The target was the KH-like domain of the GTPase Der from Haemophilus influenzae.

Target sequence: QKMTTSLLTRILQMATDEHQPPMIGGRRIKLKYAHPGGYNPPIIVVHGNQMDKLPDSYKRYLSNYYRKSLKIIGSPIRLLFQEGS

Starting antibody Fv, with heavy chain (HC) and light chain (LC) each numbered sequentially: VH: EVQLLESGGGLVQPGGSLRLSCAASGFTISSYLMSWVRQAPGKGLEWVSSITRPVPLTYYADSVKGRFTISRDNSKNTLYLQMNSLRAEDTAVYYCARAGKPRSTSHRPLAVWGQGTTVTVSS VL: QAVLTQPASLSASPGASASLTCTLRSGLSVRDYTIYWYQQKPGSPPQYLLRYESDSNKQQGSGVPSRFSGSKDASANAGILLISGLQSEDEADYYCMISEVQVTVFGGGTKLTVL

Here is the predicted structure of the unmutated complex.
């Protein structure tokens, strides 16, 4: 299935609605949008605030959510997290 | 009226298997995150497993991982917990619980509970 | 170490207030969590009471009297359930809960006795 910014951002919104990101220092980590970063393997770039503080457990949750949503079977995906817009 | 009704509990020997069912009425089960929570006799609450929506990811407590499987059958509006390789410490009342809807809040209290079904694992 | 610690029991008089604590283990900050509270009477399933994240982000459960309220004590690293105007029907077990993406954790529970 072809990855577009609108599709990946919609999936991100669904994932964060299901389990919101944690708070650090009383401020919630915010995930803003996602876009394709490459193929073979699929690379998804997620933009937001406090990306350096996002726990590995939440990164794994997002990876699993994207794998299931995009029906990627038997191959890895790679998520990259970038600060800001 | 929103209701959850658990069934399938009973007496089983260690190493045995049971499948618990949770019949939902008054709402569509696939629209909610659903959980199993257990309570051993005289003890506190212990979360066991959850299944998310609409993308059905499954999560398990470390104590049951690899032995228990959560699933749902949307056509029967029923949640299941398949319990294999049962141990004495799995003896508990097992509750089915419904979390709140996504999109209206990220906060998910377990707001609807069933009456529970009792599992006893004993020689 | 337990993730959430609650005292095993607490006693208070009718008409008084009870303050039930839910302390997060070191390494976790109560500032960073929504604290959920549940009541359980003997022979019954738990019932959701309320959640508290901040004064601007809290929720009373359906049908839960306003004399139940939540707060946080940052110096104690604890969530607080306050029950004012105690009634005999408030005698119950009380559990706190936090939820993270892959795991949900309950405290051990506090038995509240109204004497």
């Amino acid at each position: 299935q072809k990855m577009t910014t609108s599709l990946l951002t919609r999936i991100l919104q669904m994932a964060t609605d299901e389990h919101q990101p944690p708070m650090i220092g009383g401020r919630r980590i915010k995930l803003k949008y996602a876009h394709p970063g490459g193929y073979n393997p699929p690379i998804i770039v997620v933009h937001g605030n406090q990306m350096d503080k996002l726990p590995d457990s939440y990164k794994r949750y997002l990876s699993n959510y994207y794998r299931k949503s995009l029906k990627i079977i038997g191959s890895p995906i790679r998520l990259l997290f970038q600060e800001g817009s | 009226e929103v209701q959850l009704l658990e069934s399938g509990g009973g007496l089983v020997q260690p190493g045995g298997s049971l499948r618990l069912s949770c019949a939902a009425s008054g709402f569509t089960i696939s629209s909610y995150l659903m959980s199993w929570v257990r309570q051993a006799p005289g003890k506190g609450l212990e979360w066991v497993s959850s299944i998310t929506r609409p993308v059905p990811l499954t999560y398990y407590a470390d104590s049951v991982k690899g032995r228990f499987t959560i699933s749902r059958d949307n056509s029967k509006n029923t949640l299941y917990l398949q319990m294999n390789s049962l141990r004495a410490e799995d003896t508990a009342v097992y509750y089915c619980a419904r979390a709140g809807k996504p999109r209206s809040t990220s906060h998910r209290p377990l707001a609807v509970w069933g009456q529970g079904t009792t599992v006893t694992v004993s020689s | 170490q337990a993730v959430l610690t609650q005292p095993a029991s607490l006693s208070a008089s009718p008409g008084a207030s009870a303050s039930l604590t839910c302390t997060l283990r070191s390494g976790l900050s109560v500032r960073d969590y929504t604290i959920y509270w549940y009541q359980q009477k003997p022979g019954s399933p738990p019932q959701y009471l309320l959640r508290y994240e901040s004064d601007s982000n809290k929720q009373q459960g359906s049908g839960v009297p306003s004399r139940f309220s939540g707060s946080k004590d940052a110096s104690a690293n604890a969530g607080i359930l306050l029950i004012s105007g105690l009634q005999s029907e408030d005698e119950a077990d009380y559990y706190c809960m936090i939820s993270e993406v892959q795991v949900t954790v309950f405290g051990g529970g506090t038995k509240l006795t109204v004497l």

All structures and effects on binding were computed rather than measured, each effect reflecting how a structure prediction model rated the interface.

## Mutant 1: HC position 54

The replacement HC p.Pro54Val changed a CDR-H2 proline that rested against Met14 in a target helix. It was predicted to strengthen binding and became part of the parent sequence. The valine lay against target Tyr65 instead, the HC Pro56 backbone gained a hydrogen bond to target Lys68, and LC Arg31 settled against target Gly25. Removing the proline ring may have let the loop fit the target more closely.

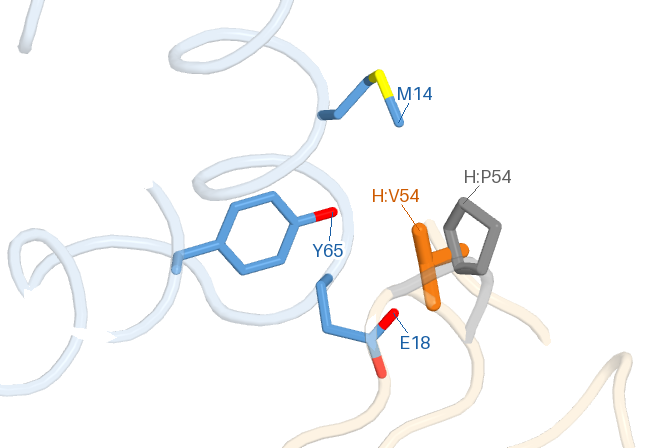
HC p.Pro54Val, with the old side chain in gray, the new one in orange, and target Met14, Glu18 and Tyr65 in blue. The close-ups each come from a single predicted structure, whose polar contacts are dashed; some don't hold up in repeat predictions, and the text doesn't count them.

## Mutant 2: LC position 101

In CDR-L3, LC p.Val101Ile enlarged a valine that touched target His19, Ser57, Tyr58 and Tyr61. Predicted binding stayed about the same, and the valine was kept. Isoleucine contacted only Ser57 and Tyr58 of that group, suggesting that the site tolerated a larger branched hydrocarbon but had no use for the extra carbon.

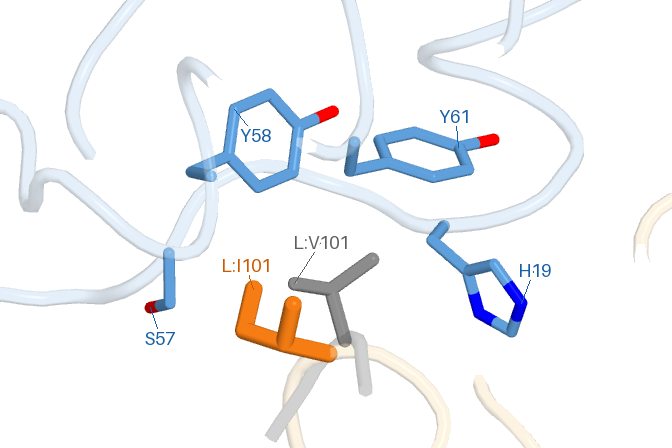
LC p.Val101Ile beside target His19, Ser57, Tyr58 and Tyr61.

## Mutant 3: LC position 101

LC p.Val101Gln put a polar amide where the same valine met target Ser57 and the rings of His19, Tyr58 and Tyr61. This was expected to hurt binding, and the parent sequence stood. Glutamine formed a hydrogen bond to target Ser57 but gave up the packing, and the bond probably did not repay the lost contact with the rings.

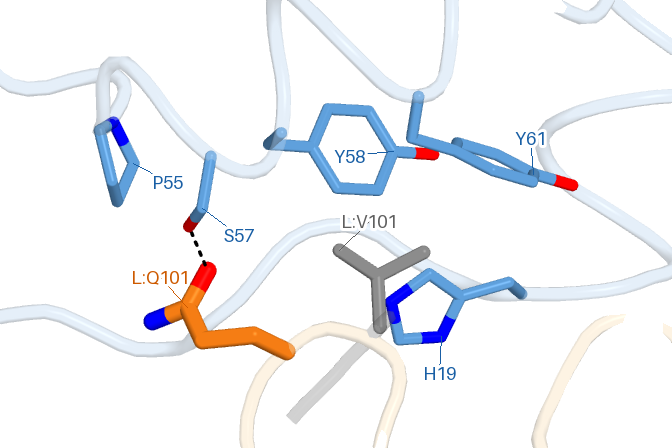
LC p.Val101Gln with target His19, Pro55, Ser57, Tyr58 and Tyr61.

## Mutant 4: LC position 32

LC Asp32 in CDR-L1 lay against Met23 and Ile24 of a target loop and hydrogen-bonded to that loop's backbone at Gly25 and Gly26. LC p.Asp32Gly, which removed the side chain, was predicted to weaken binding greatly and was discarded. The complex could not be modelled reliably, so no new contacts could be described. A carboxylate is well suited to accepting bonds from exposed backbone amides, and its loss plausibly released an anchor.

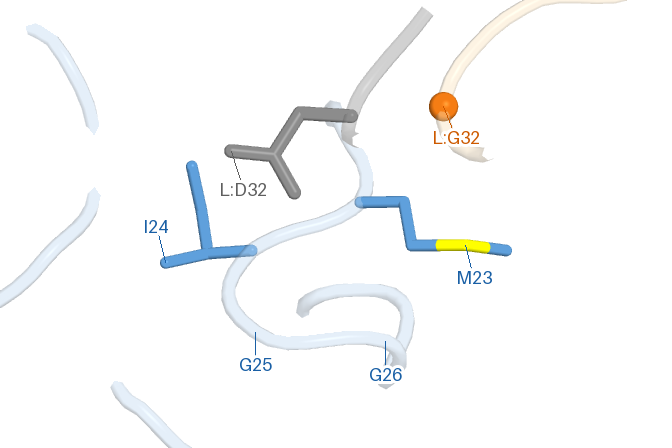
LC p.Asp32Gly at target Met23, Ile24, Gly25 and Gly26.

## Mutant 5: LC position 99

LC p.Ser99Asp added a charge at a CDR-L3 position with no consistent target contact. It was expected neither to help nor to hurt, and was not retained. The aspartate only grazed target His19, which gained packing from HC Arg108 and lost it from LC Val101. These shifts may have offset each other.

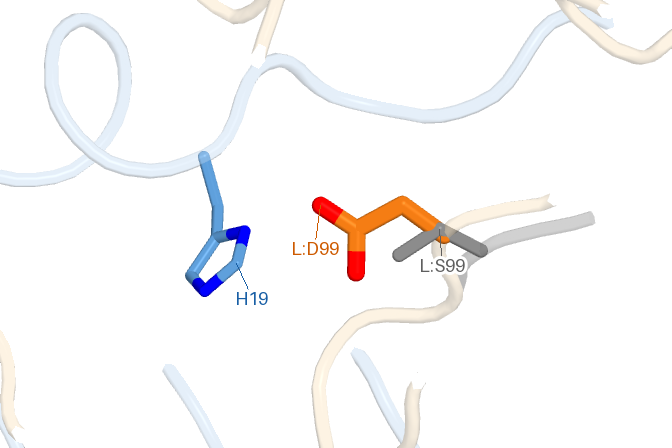
LC p.Ser99Asp near target His19.

## Mutant 6: HC position 52

HC p.Thr52Arg placed a long, positive side chain in CDR-H2, where threonine had rested on target Glu18. Binding was predicted to weaken sharply, so threonine stayed. No dependable arrangement of the complex emerged. Although a nearby glutamate might seem to invite arginine, the surroundings may have disfavored another positive charge directly beside HC Arg53.

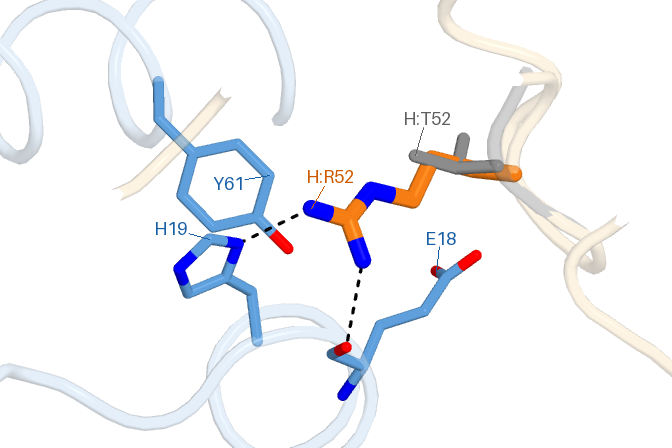
HC p.Thr52Arg with target Glu18, His19 and Tyr61.

## Mutant 7: HC position 33

In CDR-H1, HC p.Leu33Arg replaced a leucine that scarcely reached target Glu18. The mutant was predicted to bind more strongly and became the parent sequence. Arginine made a salt bridge with target Glu18 and a hydrogen bond to His19. Elsewhere, HC Pro56 packed against target Lys68, and the HC Ser106 backbone bonded to target Gln20. The longer side chain probably brought hydrogen-bond donors to polar groups that leucine could not engage.

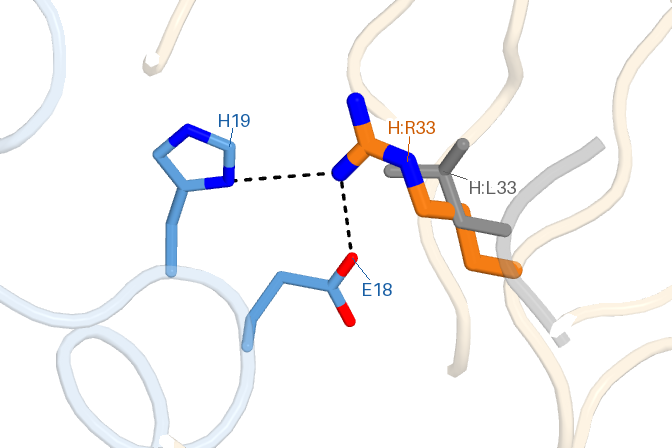
HC p.Leu33Arg beside target Glu18 and His19.

## Mutant 8: HC position 53

HC Arg53 in CDR-H2 held target Glu18 through a salt bridge and a bond from its own backbone. HC p.Arg53Lys left predicted binding essentially unchanged and was not carried forward. Lysine kept the backbone bond and lay against target Glu18, but paired its charge with target Asp17. The adjacent acids apparently offered comparable partners for a flexible positive side chain.

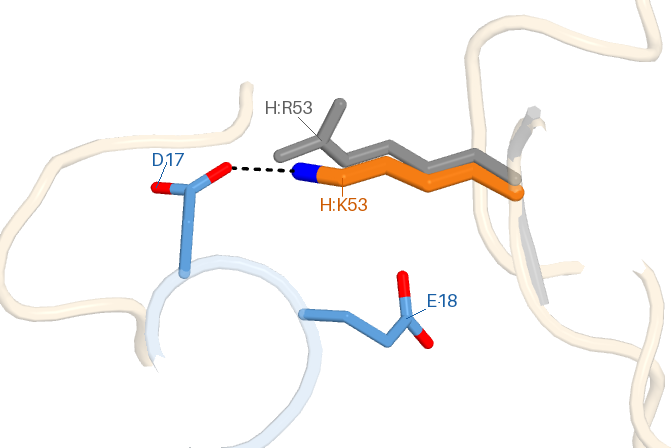
HC p.Arg53Lys with target Asp17 and Glu18.

## Mutant 9: HC position 57

HC p.Leu57Val shortened a CDR-H2 leucine that fitted against Tyr61, Asn64, Tyr65 and Lys68 along one face of a target helix. It was expected to hurt binding severely, and leucine was retained. The prediction gave no trustworthy placement of the binder. Valine is also hydrophobic, but it branches nearer the backbone and probably could not match this surface as leucine did.

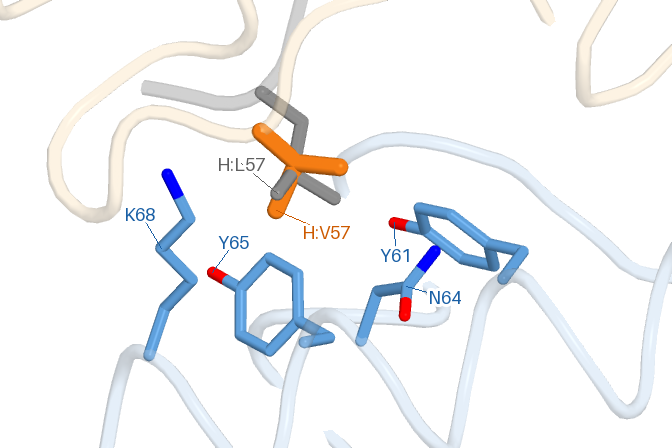
HC p.Leu57Val with target Tyr61, Asn64, Tyr65 and Lys68.

## Mutant 10: HC position 52

HC p.Thr52Tyr exchanged the threonine touching target Glu18 for a large aromatic residue. Little change in binding was predicted, and the parent sequence remained. Tyrosine packed against target Glu18 and Tyr61 and hydrogen-bonded to His19, while HC Arg33 and HC Arg53 made further contact with target Glu18. The added contacts did not explain the neutral outcome, but they suggested that bulk alone was tolerable here.

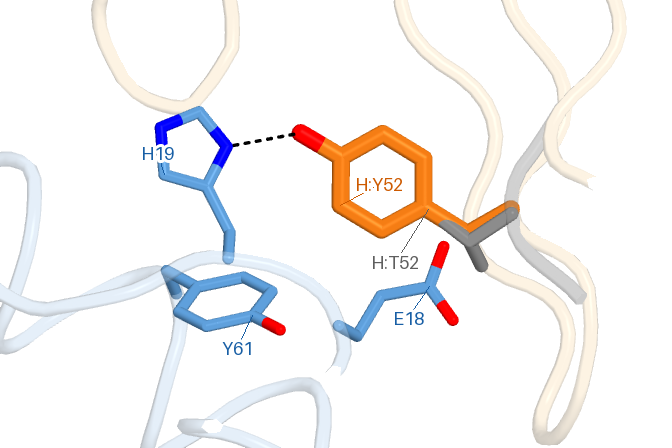
HC p.Thr52Tyr among target Glu18, His19 and Tyr61.

## Mutant 11: HC position 52

HC p.Thr52Asp introduced an acid where threonine met target Glu18, itself acidic. The replacement was predicted to strengthen binding and entered the parent sequence. Aspartate packed against target Glu18 and His19 and hydrogen-bonded to the histidine, while LC Glu100 and LC Gln102 gained bonds to target Ser57. The HC Arg33 salt bridge to target Glu18 was lost, as were HC Pro56 packing on target Lys68 and an LC Val101 backbone bond to target His19. Nearby HC Arg33 and HC Arg53 may have tempered the repulsion between the acids, letting a compact carboxylate engage the histidine.

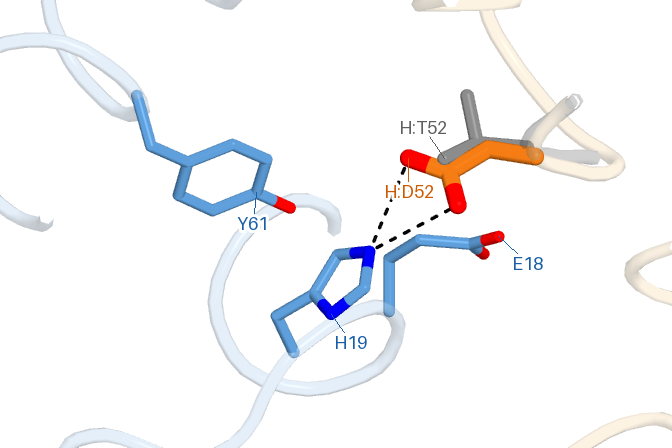
HC p.Thr52Asp beside target Glu18, His19 and Tyr61.

## Mutant 12: LC position 32

LC p.Asp32Ile substituted a hydrocarbon for the aspartate that touched target Met23 and Ile24 and bonded to the Gly25 and Gly26 backbone. A large loss of binding was predicted, and the mutant was dropped. Isoleucine found no lasting contact, LC Glu53 parted from target Met23, and LC Glu100 and LC Val101 lost contacts with target Ser57. Despite its hydrophobic side chains, this target loop seemed to need a partner for its backbone.

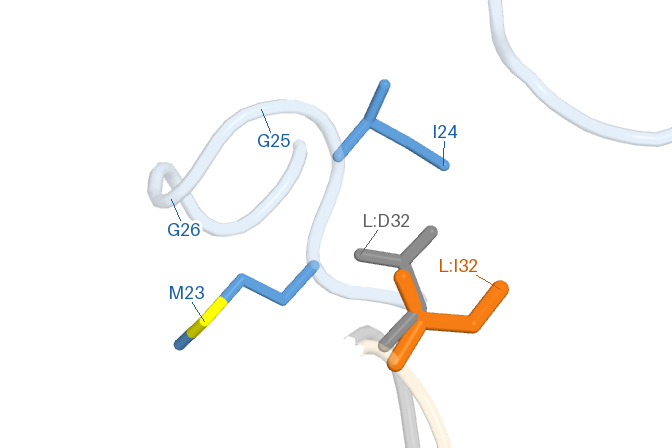
LC p.Asp32Ile at target Met23, Ile24, Gly25 and Gly26.

## Mutant 13: HC position 52

HC p.Asp52Asn neutralized the aspartate lying against target Glu18 and bonded to His19, while nearly preserving its shape. This was expected to hurt binding greatly, so aspartate stayed. Asparagine touched only target Glu18. HC Val54 and HC Pro56 gained packing, but the hydrogen bonds from HC Pro56 to target Lys68 and from LC Glu100 to target Ser57 disappeared. The carboxylate apparently contributed more than its closeness to another acid cost.

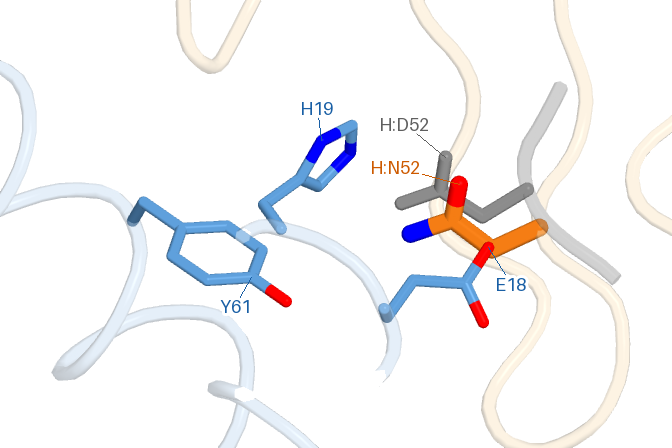
HC p.Asp52Asn with target Glu18, His19 and Tyr61.

## Mutant 14: HC position 104

In CDR-H3, HC p.Ser104Arg replaced a serine that brushed target Asp17 and Glu18. It had no appreciable effect on predicted binding and was set aside. Arginine merely skimmed target Asp17, although HC Ser106 and HC Arg108 gained bonds to that residue's backbone. The new charge probably remained mostly in solvent.

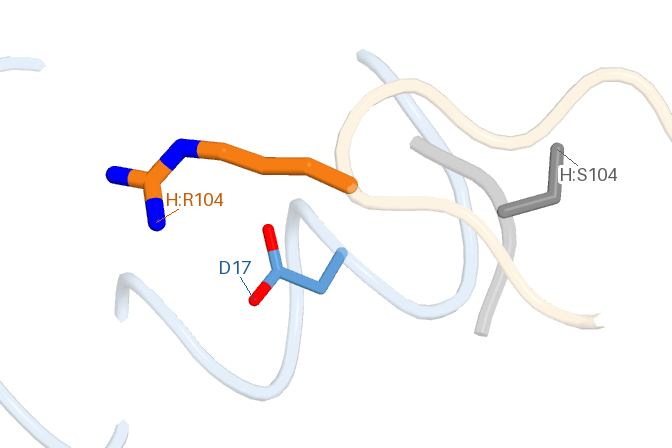
HC p.Ser104Arg near target Asp17, with the old binder superimposed on the new pose.

## Mutant 15: HC position 57

HC p.Leu57Tyr put an aromatic ring in place of the leucine, which by then contacted target Tyr61, Asn64 and Tyr65. It was predicted to weaken binding substantially and was rejected. Tyrosine kept target Tyr61 and Asn64 but missed Tyr65. HC Pro56 lost its bond to target Lys68, and LC Glu100 and LC Val101 lost contacts with target Ser57. Together with the valine mutant, this suggested a site that selected for leucine's shape.

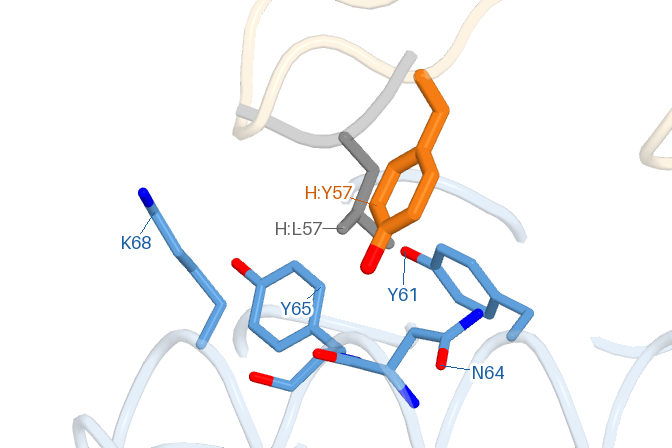
HC p.Leu57Tyr with target Tyr61, Asn64, Tyr65 and Lys68.

## Mutant 16: HC position 52

HC p.Asp52Lys reversed the charge of the aspartate contacting target Glu18 and His19. Binding was expected to suffer heavily, and the parent sequence was kept. Lysine still touched target Glu18 and bonded to His19, but HC Arg33 lost its own bond to that histidine. Hydrogen bonds to target Lys68 and Ser57 also went, despite added packing on Lys68. A positive charge here may have repelled HC Arg33 and unsettled the wider interface.

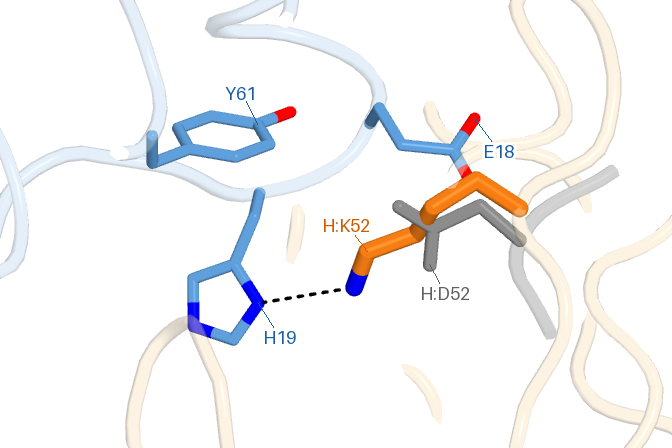
HC p.Asp52Lys beside target Glu18, His19 and Tyr61.

## The resulting design

The best design carried HC p.Leu33Arg, HC p.Thr52Asp and HC p.Pro54Val, and was predicted to bind far more strongly than the starting Fv, through a confidently modelled interface.

Final sequence: VH: EVQLLESGGGLVQPGGSLRLSCAASGFTISSYRMSWVRQAPGKGLEWVSSIDRVVPLTYYADSVKGRFTISRDNSKNTLYLQMNSLRAEDTAVYYCARAGKPRSTSHRPLAVWGQGTTVTVSS VL: QAVLTQPASLSASPGASASLTCTLRSGLSVRDYTIYWYQQKPGSPPQYLLRYESDSNKQQGSGVPSRFSGSKDASANAGILLISGLQSEDEADYYCMISEVQVTVFGGGTKLTVL

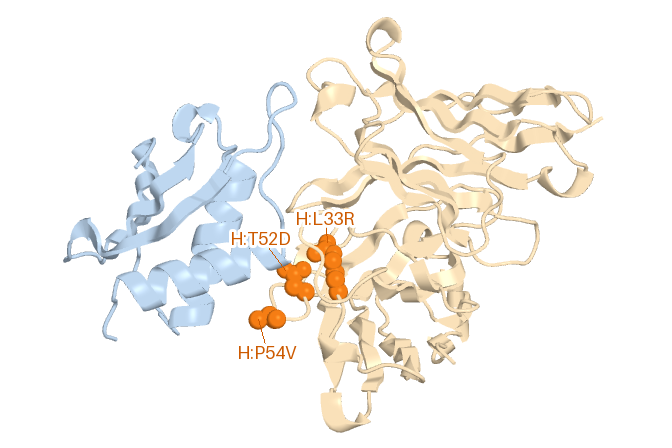
The whole final complex, with the target in pale blue, the binder in pale orange and the side chains that differ from the start as orange spheres.

Around target Asp17, Glu18 and His19, the predictions favored a particular arrangement of charges: arginine at HC 33, aspartate at HC 52, and arginine or lysine at HC 53. They disfavored positive residues at HC 52, and asparagine could not stand in for the acid. A bond to target His19 was not sufficient there, since tyrosine and lysine also made one. Extra charges at the marginal positions LC 99 and HC 104 brought no benefit.

Along the target's helical surface from Ser57 to Lys68, the predictions favored well-fitted aliphatic side chains: valine over proline at HC 54, leucine at HC 57, and valine or isoleucine at LC 101. At the target loop from Met23 to Gly26, they favored aspartate at LC 32 as a partner for the backbone. The replacements to avoid in these regions were those that removed that carboxylate, shortened or enlarged HC Leu57, or traded the packing of LC Val101 for a polar amide.